Interface mutations in a nanobody designed against a PI3K/PI4K catalytic domain protein

The starting design is a 122-residue nanobody (VHH) modelled against a PI3K/PI4K catalytic domain-containing protein from Chloroflexota, possibly a single domain of it. All structures and outcomes here come from computational prediction, and none is measured.

Target sequence: MSVEQKSENVIDPPGLIAKQILESAEIISGGQLLLGSNSTFLVNLDADDGKIMRAIYKPKIGEKPLHDYPTQTLYRREYATYLMSRFLGWPNIPITVVREGPLGVGTLQSFINFDPNKNYFTLREKRLEELVVVALFDLVVNNGDRKGGHFLEDITGKIWSIDHGLTFHKDFKLRTVMFEYCGSSFPKELIDDIKNLAIQLESKDTQHKILADQISDVEIDALISRLLFIIENPEHPVLDPYIDVPWPLV

Starting nanobody sequence: QVQLAESGGGLVQAGGSLRLSCAASGRISNFWIMGWFRQAPGKERDFVAGILWSDGKTYYADSVKGRFTITRDNYKNTLYLQMDSLKPEDTAVYYCKGNRNFESLGEKGDVWGQGTLVTVSS

Co-folded model of the target and the binder:
Amino acid sequence: MSVEQKSENVIDPPGLIAKQILESAEIISGGQLLLGSNSTFLVNLDADDGKIMRAIYKPKIGEKPLHDYPTQTLYRREYATYLMSRFLGWPNIPITVVREGPLGVGTLQSFINFDPNKNYFTLREKRLEELVVVALFDLVVNNGDRKGGHFLEDITGKIWSIDHGLTFHKDFKLRTVMFEYCGSSFPKELIDDIKNLAIQLESKDTQHKILADQISDVEIDALISRLLFIIENPEHPVLDPYIDVPWPLV
Amino acid sequence: QVQLAESGGGLVQAGGSLRLSCAASGRISNFWIMGWFRQAPGKERDFVAGILWSDGKTYYADSVKGRFTITRDNYKNTLYLQMDSLKPEDTAVYYCKGNRNFESLGEKGDVWGQGTLVTVSS
């Protein structure tokens, strides 16, 4: 389904402005996207002066139940994952908020104009060093569904990580297509960022309180344990290609 | 401009049923999504049920699932909410809402009805 808008009226504002529009702007039109198992909608936000910002709306009530995650929590996990990227400073995740929409509460996330011919399998050919932040991030958040299509390259060449609903399980759940990193050591700079985050979360200060609104105390305790483990073992785990992969791959 | 008008509210005893109607002054096919919301005294407006134009898929808040049914009649340009097994907690002003699509001439965004009061007595 085409979701095209007149290009001169559609804007891609900088971060703080985009966040303000996502949080408070009127949803003035939209349509369903036939993607994945959860209900997903492309919506247009009134950005004033005849301008429109496009966003992805995923309502809580549109989530498909999964046996190993509590029902109707995936939107909170998506937002918590976005928050983690802000705490660490990586990877690039489109700005995400939680708010009310046409089907009630859900996530609203900036739409990325992307090259449909790019995914992990094409990007890894020349950009593997850049993608290590996503591989480490998936270990941090315990991402159970890293598909090849969960990477977007925008028109400027920037790589975005998306679709983080299956995250923060208390038990190991990593499933990924990113096998090139198995057994590899992570860059020291990224491990230093993880050390700083672990200190902030253990202090039970601002970042901890923000996460506690989204995921359970047990899941935060498991997150802290994962951070401490990664600090002591700063290499990507070796994974089983028959068990630890998502389906479908893209 | 398309307007929405709710009717069918009233006083009913717990366990009873009501059917709310939302009449549109134009074609409901101009809404990519329509739904019902409610506002109980002293509370914020909450989502109740929604229906997509494209394939008729329906969505329900957990508090009403299994008891309420949203339907539409494209010929009459009317959205319905059948409310069964009503509880005192269902007491609220019920609002119909539609969100337009880009193909709607001259009109965009949300269209709300004026509301209809449902009171469920114990």

Numbering is sequential along each chain rather than by an antibody scheme, and residues belong to the binder unless assigned to the target. In CDR1, Trp32 lies across target Ser29, Gly30, Gly31, Phe41, Val43 and Pro102, while Ile33 meets the target loop at Pro102 and Leu103. Framework Phe47 rests against target Ile61, Leu103 and Gly104. In CDR2, Leu52 contacts target Phe41, Lys57 and Tyr59 hydrogen-bond to target Ser39, and Tyr59 also covers target Ile61, Gly62 and Leu103. In CDR3, Asn99 hydrogen-bonds to the backbone of target Ile27, and Asp110 to target Glu26 through a backbone group. This design is the first lead.

Round 1. The p.Asn30Asp/p.Asp110Ala variant is predicted to underperform the current lead. Position 30, in CDR1, has no stable target contact with either residue. Ala110 keeps the backbone hydrogen bond to target Glu26 while removing a negative charge near it, and Trp32 gains a hydrogen bond to the backbone of target Gly30. These changes look favorable and do not explain the decline.

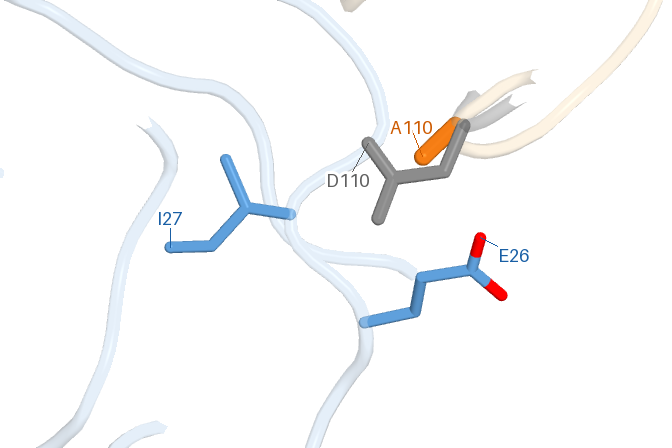
Close-up of p.Asp110Ala with target Glu26 and Ile27, showing the old side chain in gray, the new one in orange and target residues in blue. Here and below, any dashes link polar atoms that lie close in one sampled model; only those that persist from model to model count as bonds in the text.

Round 2. With p.Tyr59Pro/p.Asn101Tyr, the predicted grip on the target loosens sharply. The model finds no reliable placement for the binder. Proline lacks the ring and hydroxyl with which Tyr59 engages the target and may distort the backbone, while tyrosine adds bulk at a CDR3 position that only grazed target Ser29. Either could be responsible.

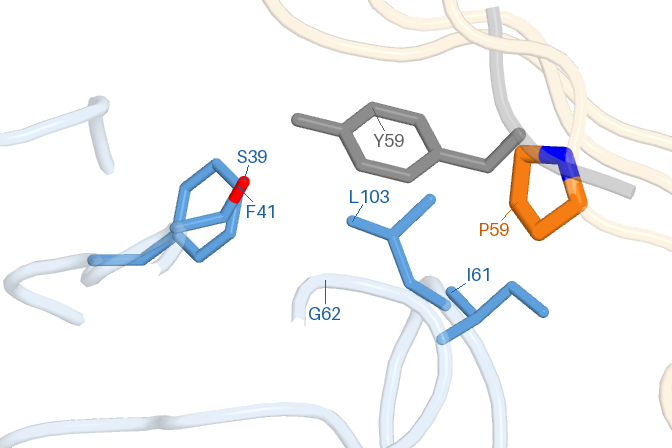
Close-up of p.Tyr59Pro with target Ser39, Phe41, Ile61, Gly62 and Leu103.

Round 3. The computed verdict on p.Tyr59Trp/p.Phe102Leu is detrimental. Trp59 still hydrogen-bonds to target Ser39 and contacts target Ile61 and Leu103, but trades packing on target Ser39 and Gly62 for Phe41. Leu52 loses that same phenylalanine, suggesting that the larger ring crowds it out. In CDR3, Leu102 brushes target Ser29 and Asn44, where Phe102 had no stable contact. Lys57 gains a hydrogen bond to target Gln32, and Asn99 exchanges its bond to target Ile27 for packing on target Pro102.

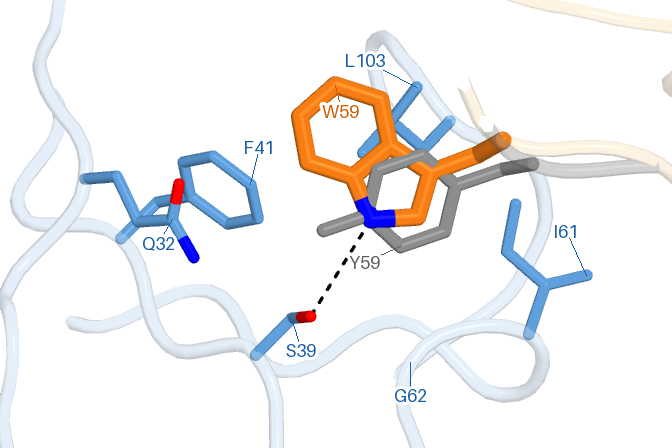
Close-up of p.Tyr59Trp with target Gln32, Ser39, Phe41, Ile61, Gly62 and Leu103.

Round 4. Predicted binding strength for p.Gly50Trp is far lower than for the current lead. Gly50, in CDR2, lies just within reach of target Leu103, and with tryptophan there the complex cannot be modelled with confidence. The likely reason is that a large side chain takes space needed by the target loop.

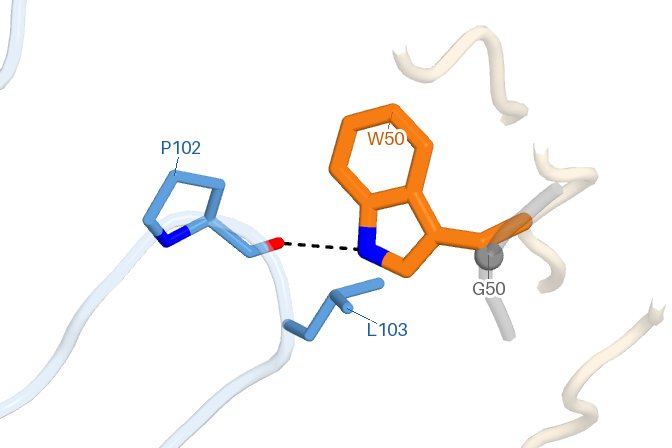
Close-up of p.Gly50Trp with target Pro102 and Leu103.

Round 5. The p.Asn30Asp/p.Trp53Met/p.Asn99Val variant is predicted to outperform the current lead and replaces it. Val99 gives up the hydrogen bond to target Ile27 and packs against target Ser29 and Pro102. Arg100 and Phe102 both gain main-chain hydrogen bonds with target Gly30, and Phe102 also rests on it. A compact nonpolar residue at 99 may help CDR3 settle along this target strand. Positions 30 and 53 (CDR2) have no stable contact before or after, though their contributions cannot be separated from that of Val99.

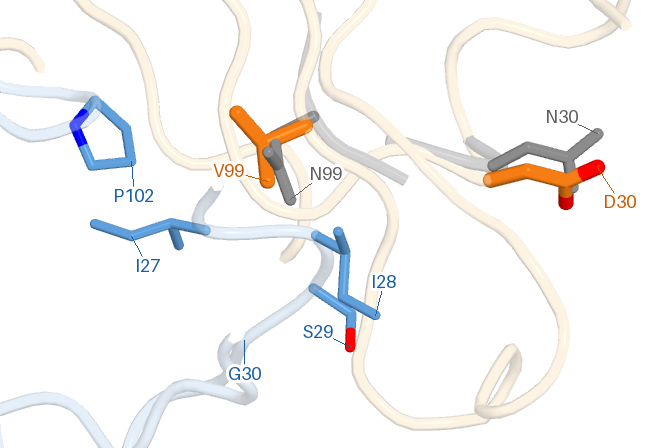
Close-up of p.Asn99Val and p.Asn30Asp with target Ile27, Ile28, Ser29, Gly30 and Pro102.

Round 6. With p.Arg100Pro/p.Glu103Asn, the modelled grip tightens, and both CDR3 mutations are carried forward. Pro100 keeps the main-chain bond with target Gly30, while position 103 stays out of steady contact. Framework Phe37 and Phe47 now both reach target Pro102, and Asp110 swaps its hydrogen bond to target Glu26 for a main-chain bond with target Ile28. Proline may stiffen the loop in a suitable shape, but the loss of two charged side chains could also matter.

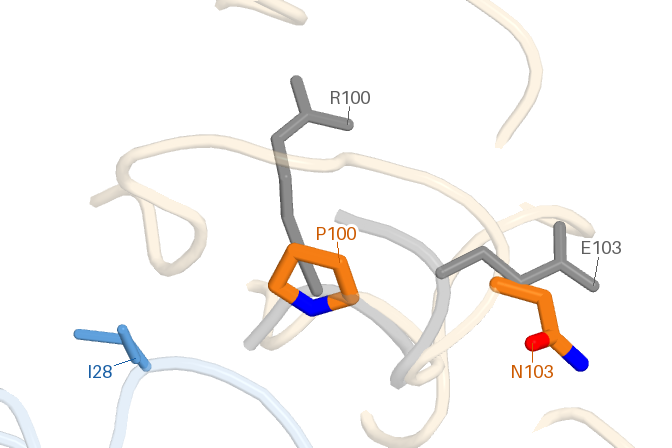
Close-up of p.Arg100Pro and p.Glu103Asn with target Ile28.

Round 7. For p.Asp110Thr, the computed verdict is inconsequential, and the lead is unchanged. Threonine removes the like charge beside target Glu26 and hydrogen-bonds to the backbone of target Ile27. It also loses the packing on target Glu26 and the main-chain bond with target Ile28, so gains and losses may cancel.

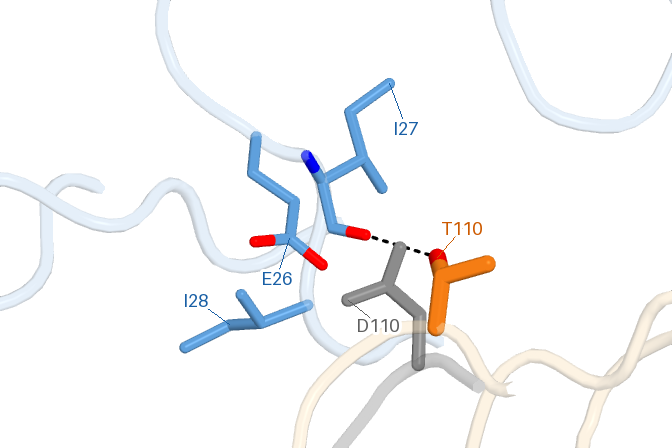
Close-up of p.Asp110Thr with target Glu26, Ile27 and Ile28.

Round 8. Binding of p.Ile33Phe/p.Leu52His/p.Asp110Tyr is predicted to be much weaker than that of the current lead. No dependable pose emerges. Aromatic rings replace the aliphatic side chains against target Pro102, Leu103 and Phe41, and another replaces the aspartate beside target Glu26. Crowding is plausible, but cannot be traced to one position.

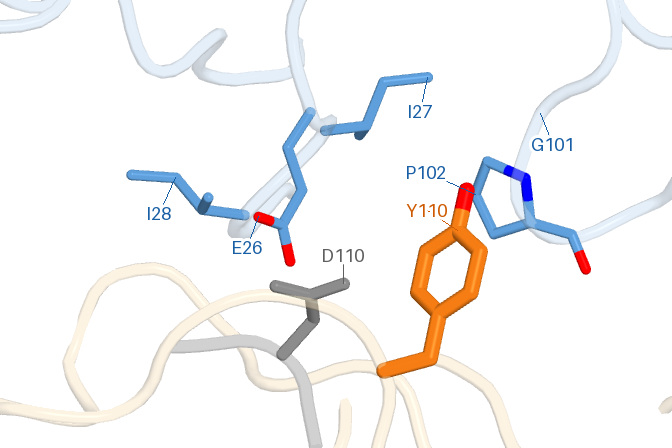
Close-up of p.Asp110Tyr with target Glu26, Ile27, Ile28, Gly101 and Pro102.

Round 9. The p.Asp110Ala variant is expected to outperform the current lead and takes its place. Alanine only skims target Glu26, Ile27 and Ile28, giving up the aspartate's packing and main-chain bond along with its charge. Relief of repulsion from target Glu26 probably helps, but threonine removed the charge without benefit, so small size may also count. The same mutation was part of the poorer round 1 variant, which suggests that its effect depends on the rest of the sequence.

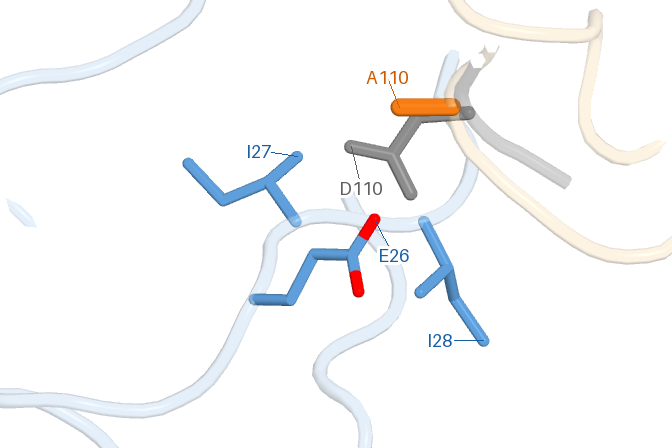
Close-up of p.Asp110Ala with target Glu26, Ile27 and Ile28.

Round 10. With p.Trp32Leu/p.Phe102Gln, the predicted grip loosens greatly. Leu32 retains target Gly30 and Gly31 but loses target Ser29, Phe41, Val43 and Pro102. Gln102 keeps the main-chain bond and the packing on the target glycines, but not the phenylalanine's contact with target Leu42. Ile33 newly reaches target Phe41. Glycines leave a flat, exposed backbone that suits broad rings, and losing both rings probably costs too much buried surface.

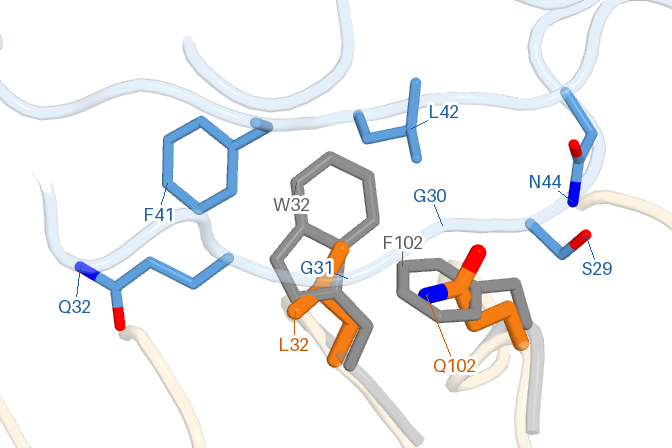
Close-up of p.Trp32Leu and p.Phe102Gln with target Ser29, Gly30, Gly31, Phe41 and Leu42.

Round 11. The computed verdict on p.Ile33Pro/p.Gly50Phe/p.Leu52Ser is strongly detrimental. Pro33 keeps target Leu103 but loses target Pro102, and Ser52 no longer holds target Phe41. Phe50 packs against target Leu103 and Trp32 gains target Tyr57, yet Phe37 and Phe47 both lose target Pro102, and Phe47 also loses target Ile61. As in round 4, bulk at 50 may hold the target away from the framework, although here it is not tested alone.

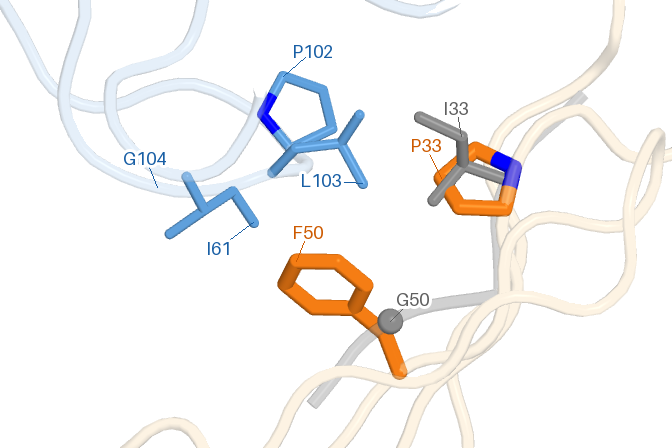
Close-up of p.Ile33Pro and p.Gly50Phe with target Ile61, Pro102, Leu103 and Gly104.

Round 12. Modelled binding strength for p.Tyr59Val/p.Phe102Leu falls far below that of the current lead. Val59 keeps target Ile61 and Leu103 but loses target Gly62 and the hydrogen bond to target Ser39. Leu102 preserves the phenylalanine's contacts and adds target Ser29. Trp32 again gains target Tyr57, while the same framework contacts disappear as in round 11. The pattern points toward position 59, without isolating it.

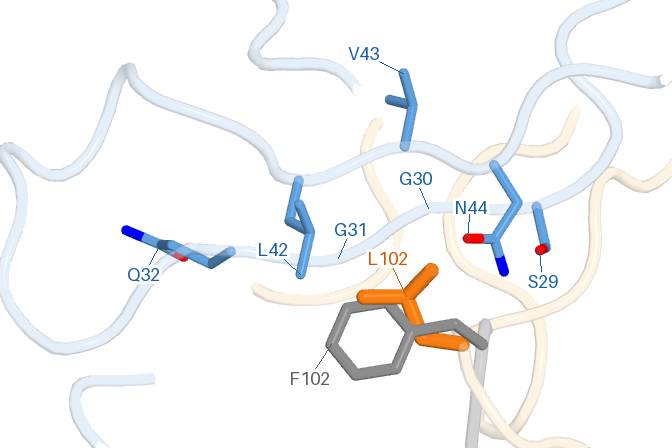
Close-up of p.Phe102Leu with target Ser29, Gly30, Gly31 and Leu42.

Round 13. The p.Asn101Asp variant is predicted to underperform the current lead by a wide margin. Asn101 lightly touches target Ser29 and Gly30, and Asp101 only the latter, a difference too small to explain the result. A negative charge near the target backbone, or a disturbance of the CDR3 conformation, may be the cause.

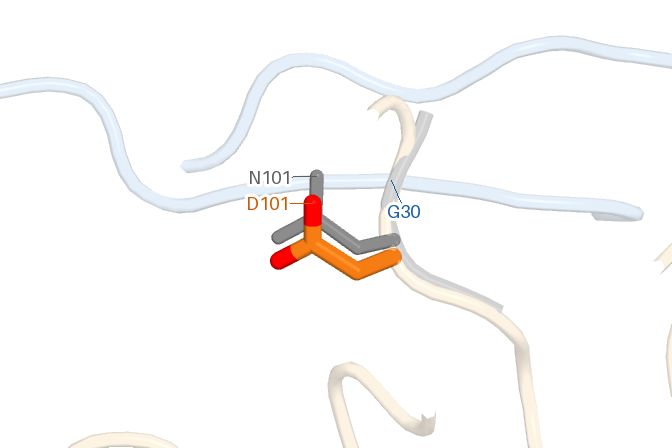
Close-up of p.Asn101Asp with target Gly30.

Round 14. With p.Ile33Ser/p.Leu52Phe/p.Tyr59Val, the computed grip loosens severely. The binder's position on the target becomes uncertain. Serine removes nonpolar bulk facing target Pro102 and Leu103, phenylalanine enlarges the residue facing target Phe41, and valine cannot hydrogen-bond to target Ser39 through its side chain. Any of the three could contribute.

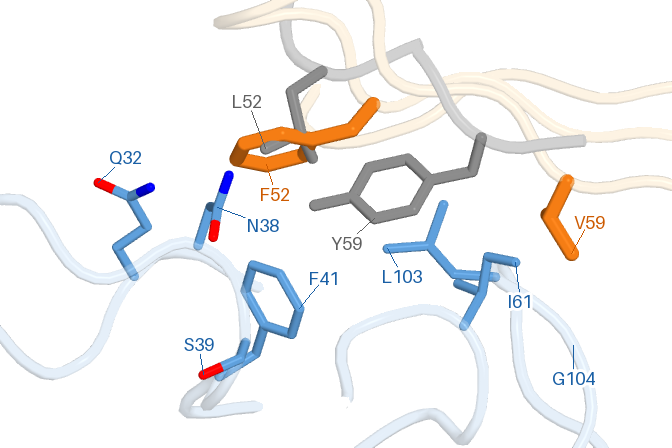
Close-up of p.Tyr59Val and p.Leu52Phe with target Ser39, Phe41, Ile61 and Leu103.

Round 15. The predicted verdict on p.Phe102Arg/p.Gly109Ser is detrimental. Arg102 keeps the main-chain bond with target Gly30 but no longer packs on target Gly30, Gly31 or Leu42. Ser109, also in CDR3, turns a glancing contact with target Ile28 into a closer one. The lost nonpolar cover at 102 probably outweighs this, though serine may also restrict the loop.

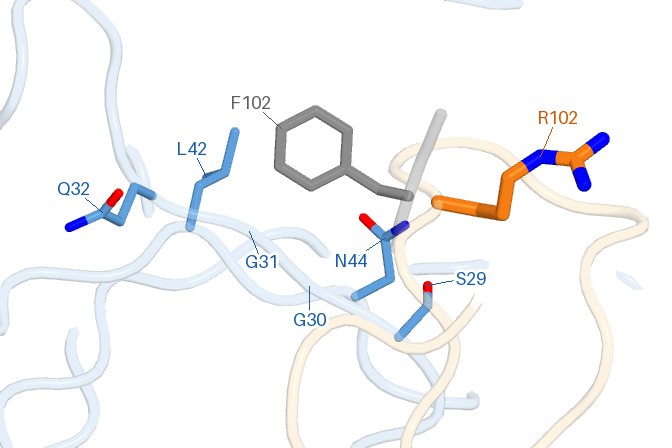
Close-up of p.Phe102Arg with target Ser29, Gly30, Gly31 and Leu42.

Round 16. Expected binding strength for p.Tyr59His is much lower than for the current lead. Histidine still contacts target Ile61 and Leu103 but loses target Gly62 and the hydrogen bond to target Ser39. This single mutation shows that the position matters in the model. Since tryptophan kept the bond in a variant that also declined, tyrosine probably offers a particular combination of reach and shape.

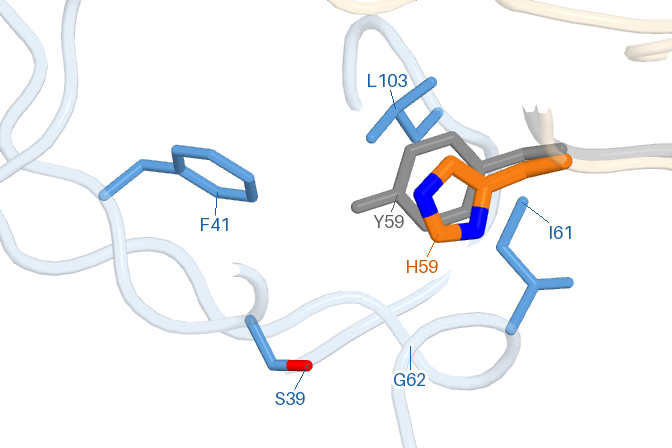
Close-up of p.Tyr59His with target Ser39, Phe41, Ile61, Gly62 and Leu103.

Round 17. The p.Gly106Ala variant is predicted to perform like the current lead and is not kept. Neither residue at this CDR3 position makes a lasting target contact, which is consistent with an added methyl group having little effect.

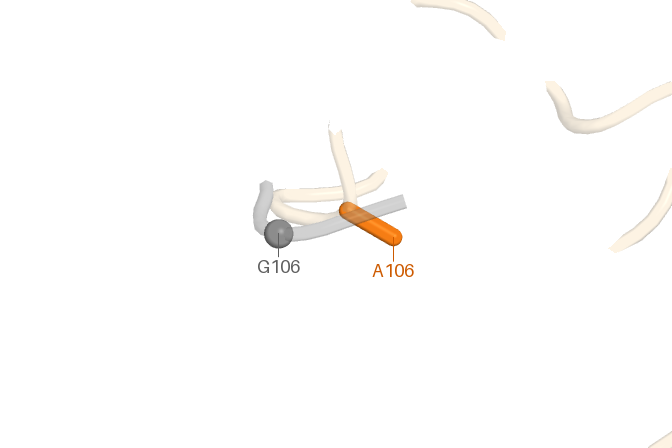
Close-up of p.Gly106Ala, with no target residue near enough to be drawn.

The best design overall is the round 9 lead, p.Asn30Asp/p.Trp53Met/p.Asn99Val/p.Arg100Pro/p.Glu103Asn/p.Asp110Ala. It is predicted to be far better than the starting design, and its interface is modelled with confidence.

Final nanobody sequence: QVQLAESGGGLVQAGGSLRLSCAASGRISDFWIMGWFRQAPGKERDFVAGILMSDGKTYYADSVKGRFTITRDNYKNTLYLQMDSLKPEDTAVYYCKGVPNFNSLGEKGAVWGQGTLVTVSS

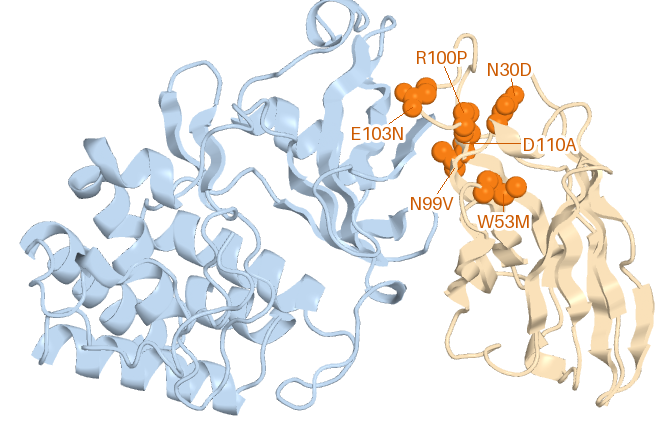
The whole final complex, with the target in pale blue, the binder in pale orange and side chains that differ from the start as orange spheres.

The predictions favor a largely nonpolar interface held in register by a few hydrogen bonds. Trp32 supplies a broad ring over target Ser29 to Gly31, Phe41 and Val43, with aliphatic Leu52 also against target Phe41. Ile33, Phe37, Phe47 and Val99 surround the target loop at Pro102 and Leu103, and Gly50 appears to leave room for it. Tyr59 links target Ser39 to Ile61, Gly62 and Leu103. In CDR3, Pro100 and Phe102 pair through their main chains with target Gly30, and the nonpolar side chain at 102 covers target Gly30, Gly31 and Leu42. With this CDR3, small, uncharged alanine is preferred at 110, near target Glu26.

The predictions weigh most clearly against tryptophan at 50, histidine at 59 and aspartate at 101, each tested alone. On the weaker evidence of combined mutations, they also disfavor other replacements for Tyr59, a smaller residue at 32, changes to Ile33 or Leu52, and polar or charged side chains at 102.